Biochemist: The target is a DUF6894 family protein from an unclassified Mesorhizobium.

Target sequence: MPTYHFHVDNGTFVPDANGVELLDLAAAQVEAVRAAGKMINEAKQSFWNHQTPWIMHVTDGENRLLFSLQFGAKVPSGDALYIPRAEASSADQKESPAA

Starting minibinder: SIEEVFERLLRALRAGDAEAAERYYREYEELKRRDPEAARRFERELRREHPMLYIILQMLSAGSSEDAVELASEYYRN

Structure prediction before any mutation:
Amino acid sequence: MPTYHFHVDNGTFVPDANGVELLDLAAAQVEAVRAAGKMINEAKQSFWNHQTPWIMHVTDGENRLLFSLQFGAKVPSGDALYIPRAEASSADQKESPAA
Amino acid sequence: SIEEVFERLLRALRAGDAEAAERYYREYEELKRRDPEAARRFERELRREHPMLYIILQMLSAGSSEDAVELASEYYRN
């Protein structure tokens, strides 16, 4: 089984020297998401205080970068940002059944 | 045991006691040298079940004790 290395950068770069054997690239992507989810969950409220997003760089056994997974939270700090709403046009015709 | 030393290391990190953390990390490294296979199994399990603790351990091995203490106290307060 191929070996994949999951390096993490959260302001400090932490290499994964040993790696882990996984079936294929799809398995490596699943593992990256699983590990990131555990890290986010364990961070709880602290996750919202991070200034720098976390980046997970995944390499193969030849140190080739296969993909990067970036995760973090962003809190608006200036102008209010609103999600566009169609609610303001409810007087218009809006019944459009999807196919 | 390697698990017992790691638990003491983690408690020192949570308390912000960098001196104790460095002492327990040196003990951890000593045990790892004596039985590399046991350490590899422990670290594999640590990575799978507690990836943040694994990152903290890797910070210590790179000499980033202040970063390790800060992360541990932020994420594993007790």

Structural biologist: All structures and binding outcomes here are computed, with no experimental measurement behind them.

Biochemist: What does Arg48→Gln do in the binder's third helix?

Structural biologist: Arg48 makes a backbone hydrogen bond to target Arg34. The edit is predicted to be neutral, and is not kept. Gln48 makes the same bond, which probably needs no particular side chain.

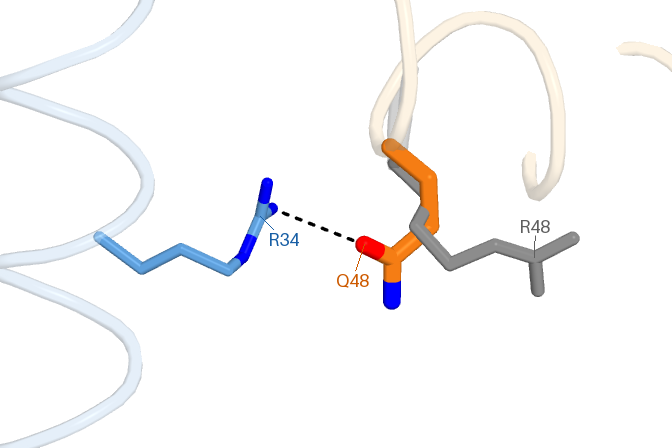
Arg48→Gln beside target Arg34, with the old side chain gray, the new one orange and target residues blue. Each close-up shows one of several predicted models, with close polar atoms joined by dashes; only those that persist from model to model count as bonds in the text.

Biochemist: And Ile55→Trp + Asp67→Ser?

Structural biologist: Ile55, in helix 4, rests against target Val8, Val14 and Met39; Asp67, in helix 5, grazes target Thr12. Predicted binding is about the same, so the starting design remains the incumbent. Trp55 meets the same hydrophobic partners, apparently gaining little from its bulk, and Ser67 has no lasting contact.

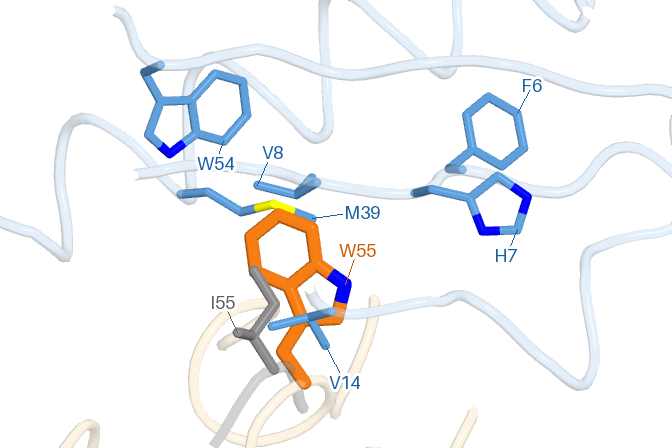
Ile55→Trp among target Val8, Val14, Met39 and Trp54.

Biochemist: What about Met52→Arg + Ser64→Gln?

Structural biologist: Met52, in helix 4, lies against target Met39 and Trp54, while loop residue Ser64 has no regular partner. Predicted binding is much weaker, and the binder cannot be placed reliably. A charge in a hydrophobic site is a plausible cause, though both edits came together.

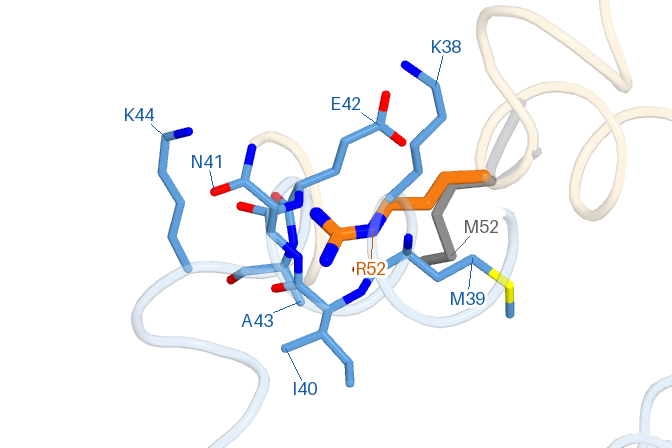
Met52→Arg laid onto the earlier pose, near target Met39 and Glu42.

Biochemist: How does Arg47→Glu + Asp67→Glu fare?

Structural biologist: Arg47, in helix 3, forms a salt bridge with target Asp16 and touches target Gly19; Asp67 skims target Thr12. The pair is predicted to be strongly deleterious, leaving no dependable binding geometry. Reversing the charge at 47 could turn attraction into repulsion.

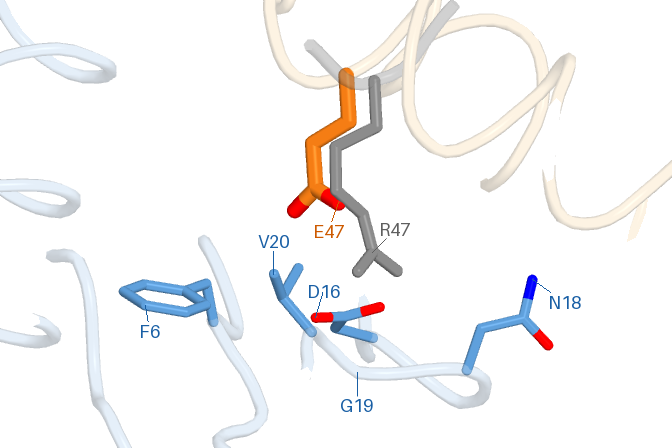
Arg47→Glu near target Asp16 and Gly19.

Biochemist: What happens with Ile55→Leu?

Structural biologist: Ile55 touches target Val8, Val14 and Met39. Predicted affinity increases greatly, and this variant becomes the incumbent. Leu55 contacts target Val14 and Asp16, and binder Gln58 gains a hydrogen bond to that aspartate, although binder Tyr75 leaves target Ser46. Moving the side chain's branch point may let helix 4 settle better.

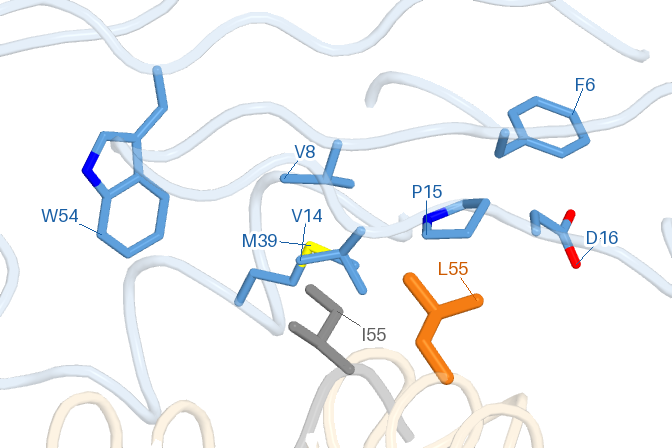
Ile55→Leu near target Val8, Val14, Asp16 and Met39.

Biochemist: And Arg47→Leu + Glu74→Phe?

Structural biologist: Arg47 now touches target Val20 and pairs with target Glu31, close to the target's positive Arg34. Glu74, in helix 5, has a backbone hydrogen bond to target Ser46. The predicted effect is strongly negative. In a shifted pose, Leu47 meets target Phe6, Val20 and Glu31, and Phe74 leans on Ser46. Binder Tyr54 gains a hydrogen bond to target Asp16, but binder His50 and Gln58 lose theirs to target Glu42 and Asp16. The added packing seems not to repay the lost polar contacts.

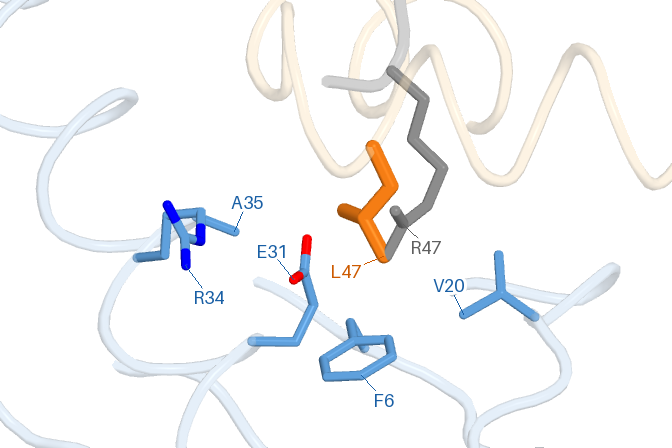
Arg47→Leu near target Phe6, Val20 and Glu31.

Biochemist: What of Arg47→Glu + Glu49→Asp?

Structural biologist: These helix 3 residues form salt bridges with target Glu31 and Lys38, respectively. Predicted affinity decreases sharply, and no trustworthy pose emerges. Glu47 may repel Glu31, while the shorter Asp49 may struggle to reach Lys38.

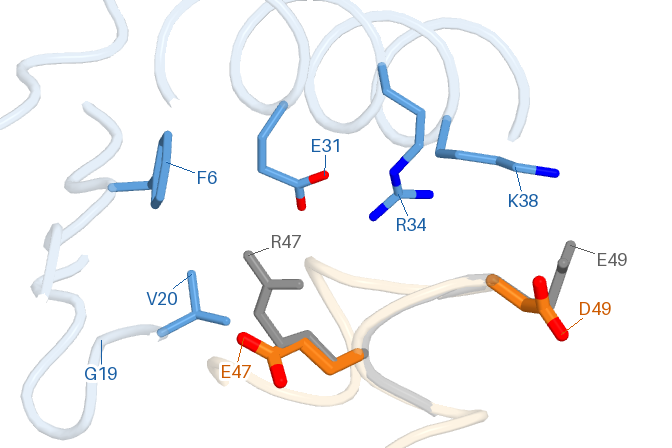
Arg47→Glu + Glu49→Asp laid onto the earlier pose, near target Glu31, Arg34 and Lys38.

Biochemist: And Arg47→Asn + Glu74→Ala?

Structural biologist: Arg47 pairs with target Glu31, and Glu74 bonds to target Ser46. This variant is predicted to be very harmful. The binder docks differently, with Asn47 hydrogen-bonded to the target's Glu62 backbone and Asn63, and Ala74 against target Phe13. The original residues may help set its orientation.

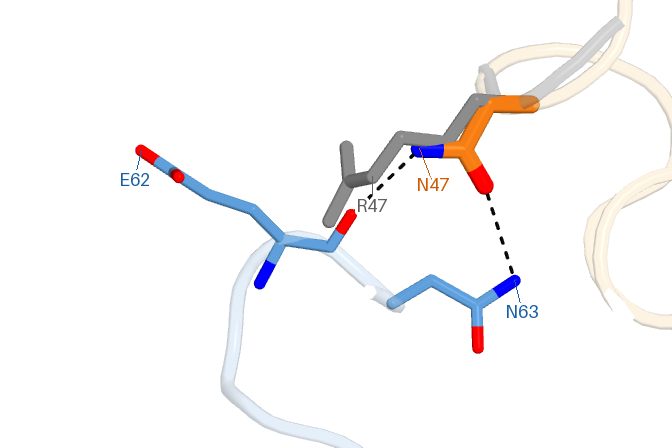
Arg47→Asn near target Glu62 and Asn63, with the old binder laid onto the new pose.

Biochemist: What does Glu49→Asp do alone?

Structural biologist: Glu49 bridges to target Lys38. Predicted binding is weaker. Asp49 only brushes target Lys38 and Glu42, suggesting that reach matters as well as charge. The loss was larger with Arg47→Glu included, so that reversal appears to carry its own cost.

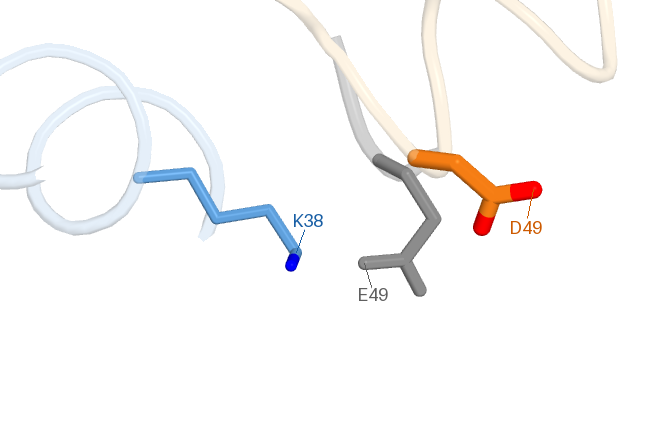
Glu49→Asp beside target Lys38.

Biochemist: How about Tyr75→Trp?

Structural biologist: Tyr75, in helix 5, sits against target Glu42 and Ala43. The edit is predicted to be deleterious. Trp75 keeps both partners and hydrogen-bonds to the Glu42 backbone, but binder Glu74 loses its bond to target Ser46. The larger ring may displace its neighbour.

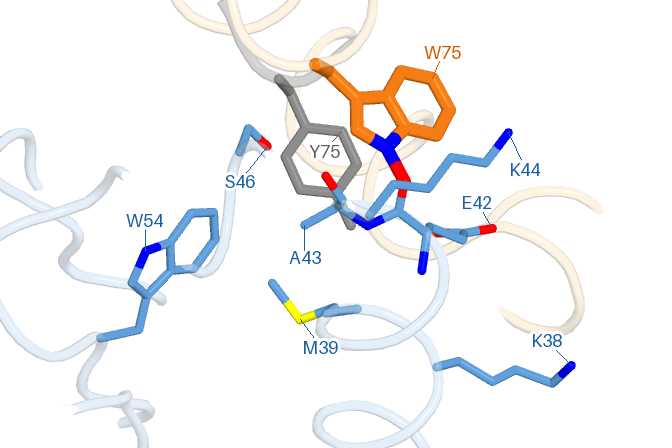
Tyr75→Trp near target Glu42, Ala43 and Ser46.

Biochemist: And Ser64→Gln + Asp67→Gln?

Structural biologist: Neither residue consistently touches the target in the incumbent. The predicted effect is positive, and both edits are carried forward. The glutamines find no stable partners either, so contacts do not explain the gain. Since Gln64 is tolerated here, suspicion for the earlier loss falls more on Met52→Arg.

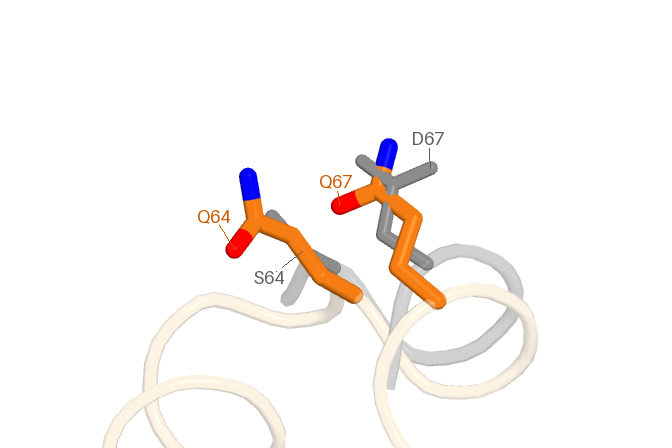
Ser64→Gln + Asp67→Gln, with no target residue close enough to draw.

Biochemist: What does Tyr54→His do?

Structural biologist: Binder Tyr54, in helix 4, hydrogen-bonds to target Asn18. Predicted affinity decreases. His54 makes no persistent contact, possibly because it is too short to supply that bond in this pose.

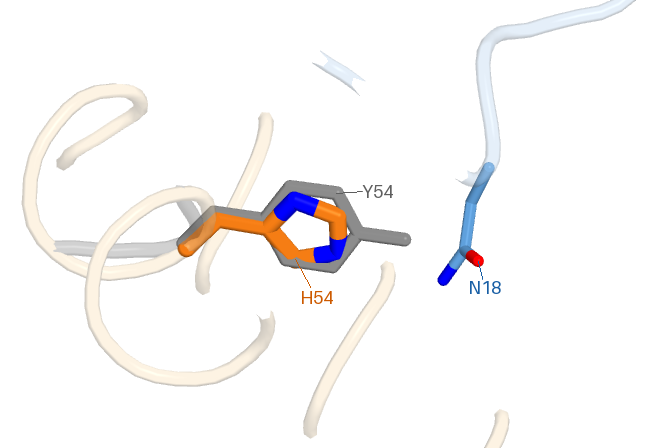
Tyr54→His beside target Asn18.

Biochemist: And Pro51→Arg + Asn78→Gln?

Structural biologist: Pro51, in helix 4, nestles against target Ala35, Lys38 and Met39; terminal Asn78 has no fixed partner. Predicted binding is far weaker. Arg51 keeps Ala35 and Met39 and hydrogen-bonds to the target's Phe6 backbone and Glu42, while Gln78 stays free. Nearby contacts rearrange, and binder His50 loses its bond to Glu42. The site probably suits compact proline better, though that edit is not isolated.

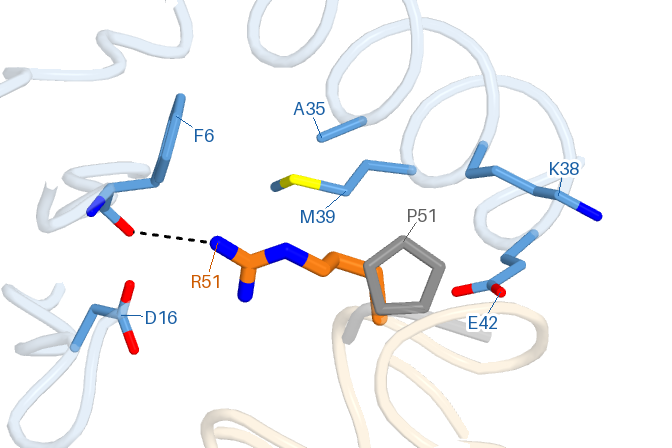
Pro51→Arg near target Phe6, Ala35, Met39 and Glu42.

Biochemist: What about Met59→Ala + Ser73→Arg?

Structural biologist: Met59, in helix 4, only grazes target Val14, and Ser73, in helix 5, has no regular contact. The pair is predicted to be beneficial and joins the incumbent. Ala59 sits against Val14, while Arg73 remains unengaged. The pose shifts: binder Met52 gains target Glu42 but leaves target Val8, and binder Tyr54 loses its bond to target Asn18. A smaller residue at 59 may allow a closer approach, but neither edit can take sole credit.

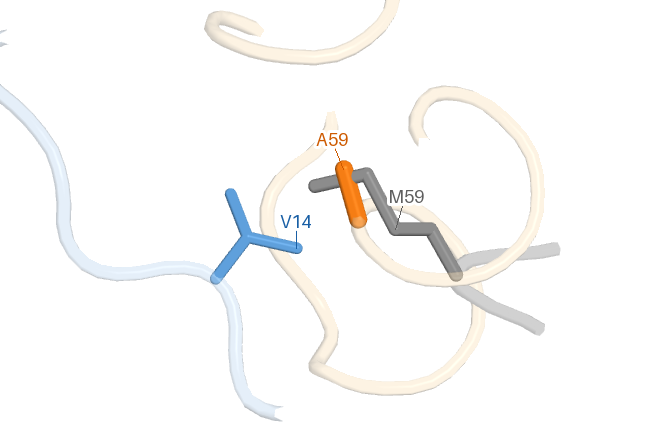
Met59→Ala beside target Val14.

Biochemist: How does Tyr54→Leu fare?

Structural biologist: Binder Tyr54 now just skims target Asp16 and Asn18. The edit is predicted to be harmless, but brings no gain and is not kept. Leu54 has no lasting contact, and binder Arg47 switches its salt bridge from target Glu31 to Asp16. With its hydrogen bond already gone, the tyrosine probably matters less.

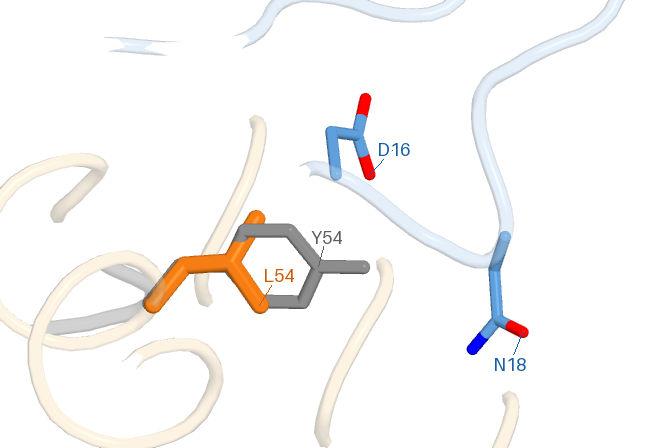
Tyr54→Leu near target Asp16 and Asn18.

Biochemist: And Gln58→Met?

Structural biologist: Gln58, in helix 4, touches and hydrogen-bonds to target Asp16. Predicted affinity is essentially unchanged, so the incumbent stays. Met58 lies against target Asp16 and Ala17, while binder Tyr54 and Glu43 gain hydrogen bonds to target Asp16 and Asn18, perhaps compensating for the lost bond.

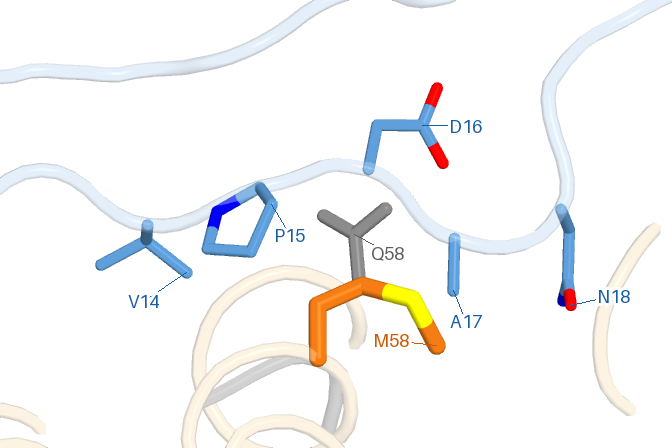
Gln58→Met near target Asp16, Ala17 and Asn18.

Biochemist: What happens with Leu55→Lys?

Structural biologist: Leu55 now sits among target Val8, Val14 and Trp54. The predicted effect is strongly negative. Lys55 keeps both valines and bonds to the target's Phe6 backbone, but binder Met52, Ala59 and Gln67 lose contacts with target Trp54, Val14 and Asn10, respectively. A hydrogen bond probably cannot pay for placing a charge in this hydrophobic patch.

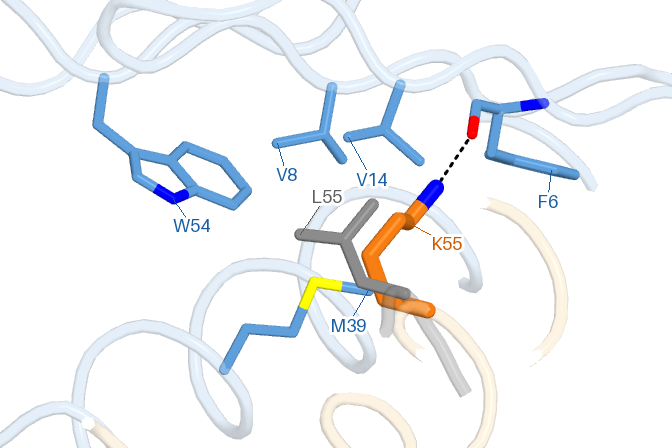
Leu55→Lys among target Phe6, Val8, Val14 and Trp54.

Biochemist: Which design is best overall?

Structural biologist: The one carrying Ile55→Leu + Met59→Ala + Ser64→Gln + Asp67→Gln + Ser73→Arg, whose predicted binding is much stronger than the starting design's.

Final sequence: SIEEVFERLLRALRAGDAEAAERYYREYEELKRRDPEAARRFERELRREHPMLYLILQALSAGQSEQAVELAREYYRN

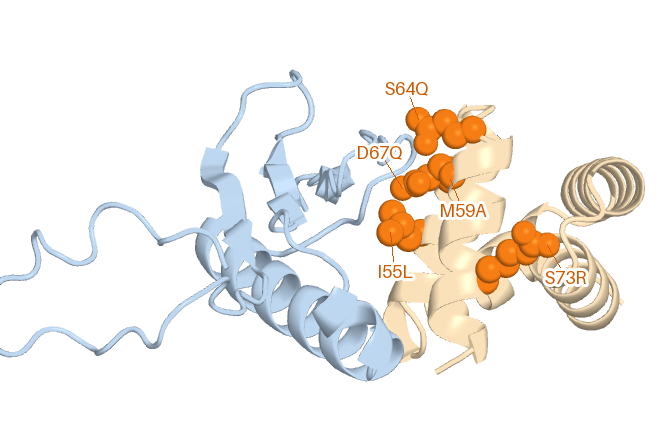
The final complex, with the target pale blue, the binder pale orange and side chains that differ from the start as orange spheres.

Biochemist: So what does this target want from a binder?

Structural biologist: The predictions favor a nonpolar face on binder helix 4, with Pro51, Met52, Leu55 and Ala59 covering target Val8, Val14, Met39 and Trp54. Leucine at 55 is the clearest single gain.

Around that core, they favor long charged side chains: binder Arg47 for target Glu31 or Asp16, and binder Glu49, which can reach target Lys38. Binder His50 and Tyr75 meet target Glu42, and binder Glu74 meets target Ser46. In the final model, binder Gln64 and Gln67 also hydrogen-bond to the target's Phe13 backbone and Asn10. Binder positions 48 and 58 tolerate the replacements tried, as does 54 once its hydrogen bond is gone.

The predictions disfavor charge at 55, an acid at 47, a shorter acid at 49 and tryptophan at 75. On the weaker evidence of paired edits, they also argue against arginine at 51 or 52 and uncharged replacements for Arg47.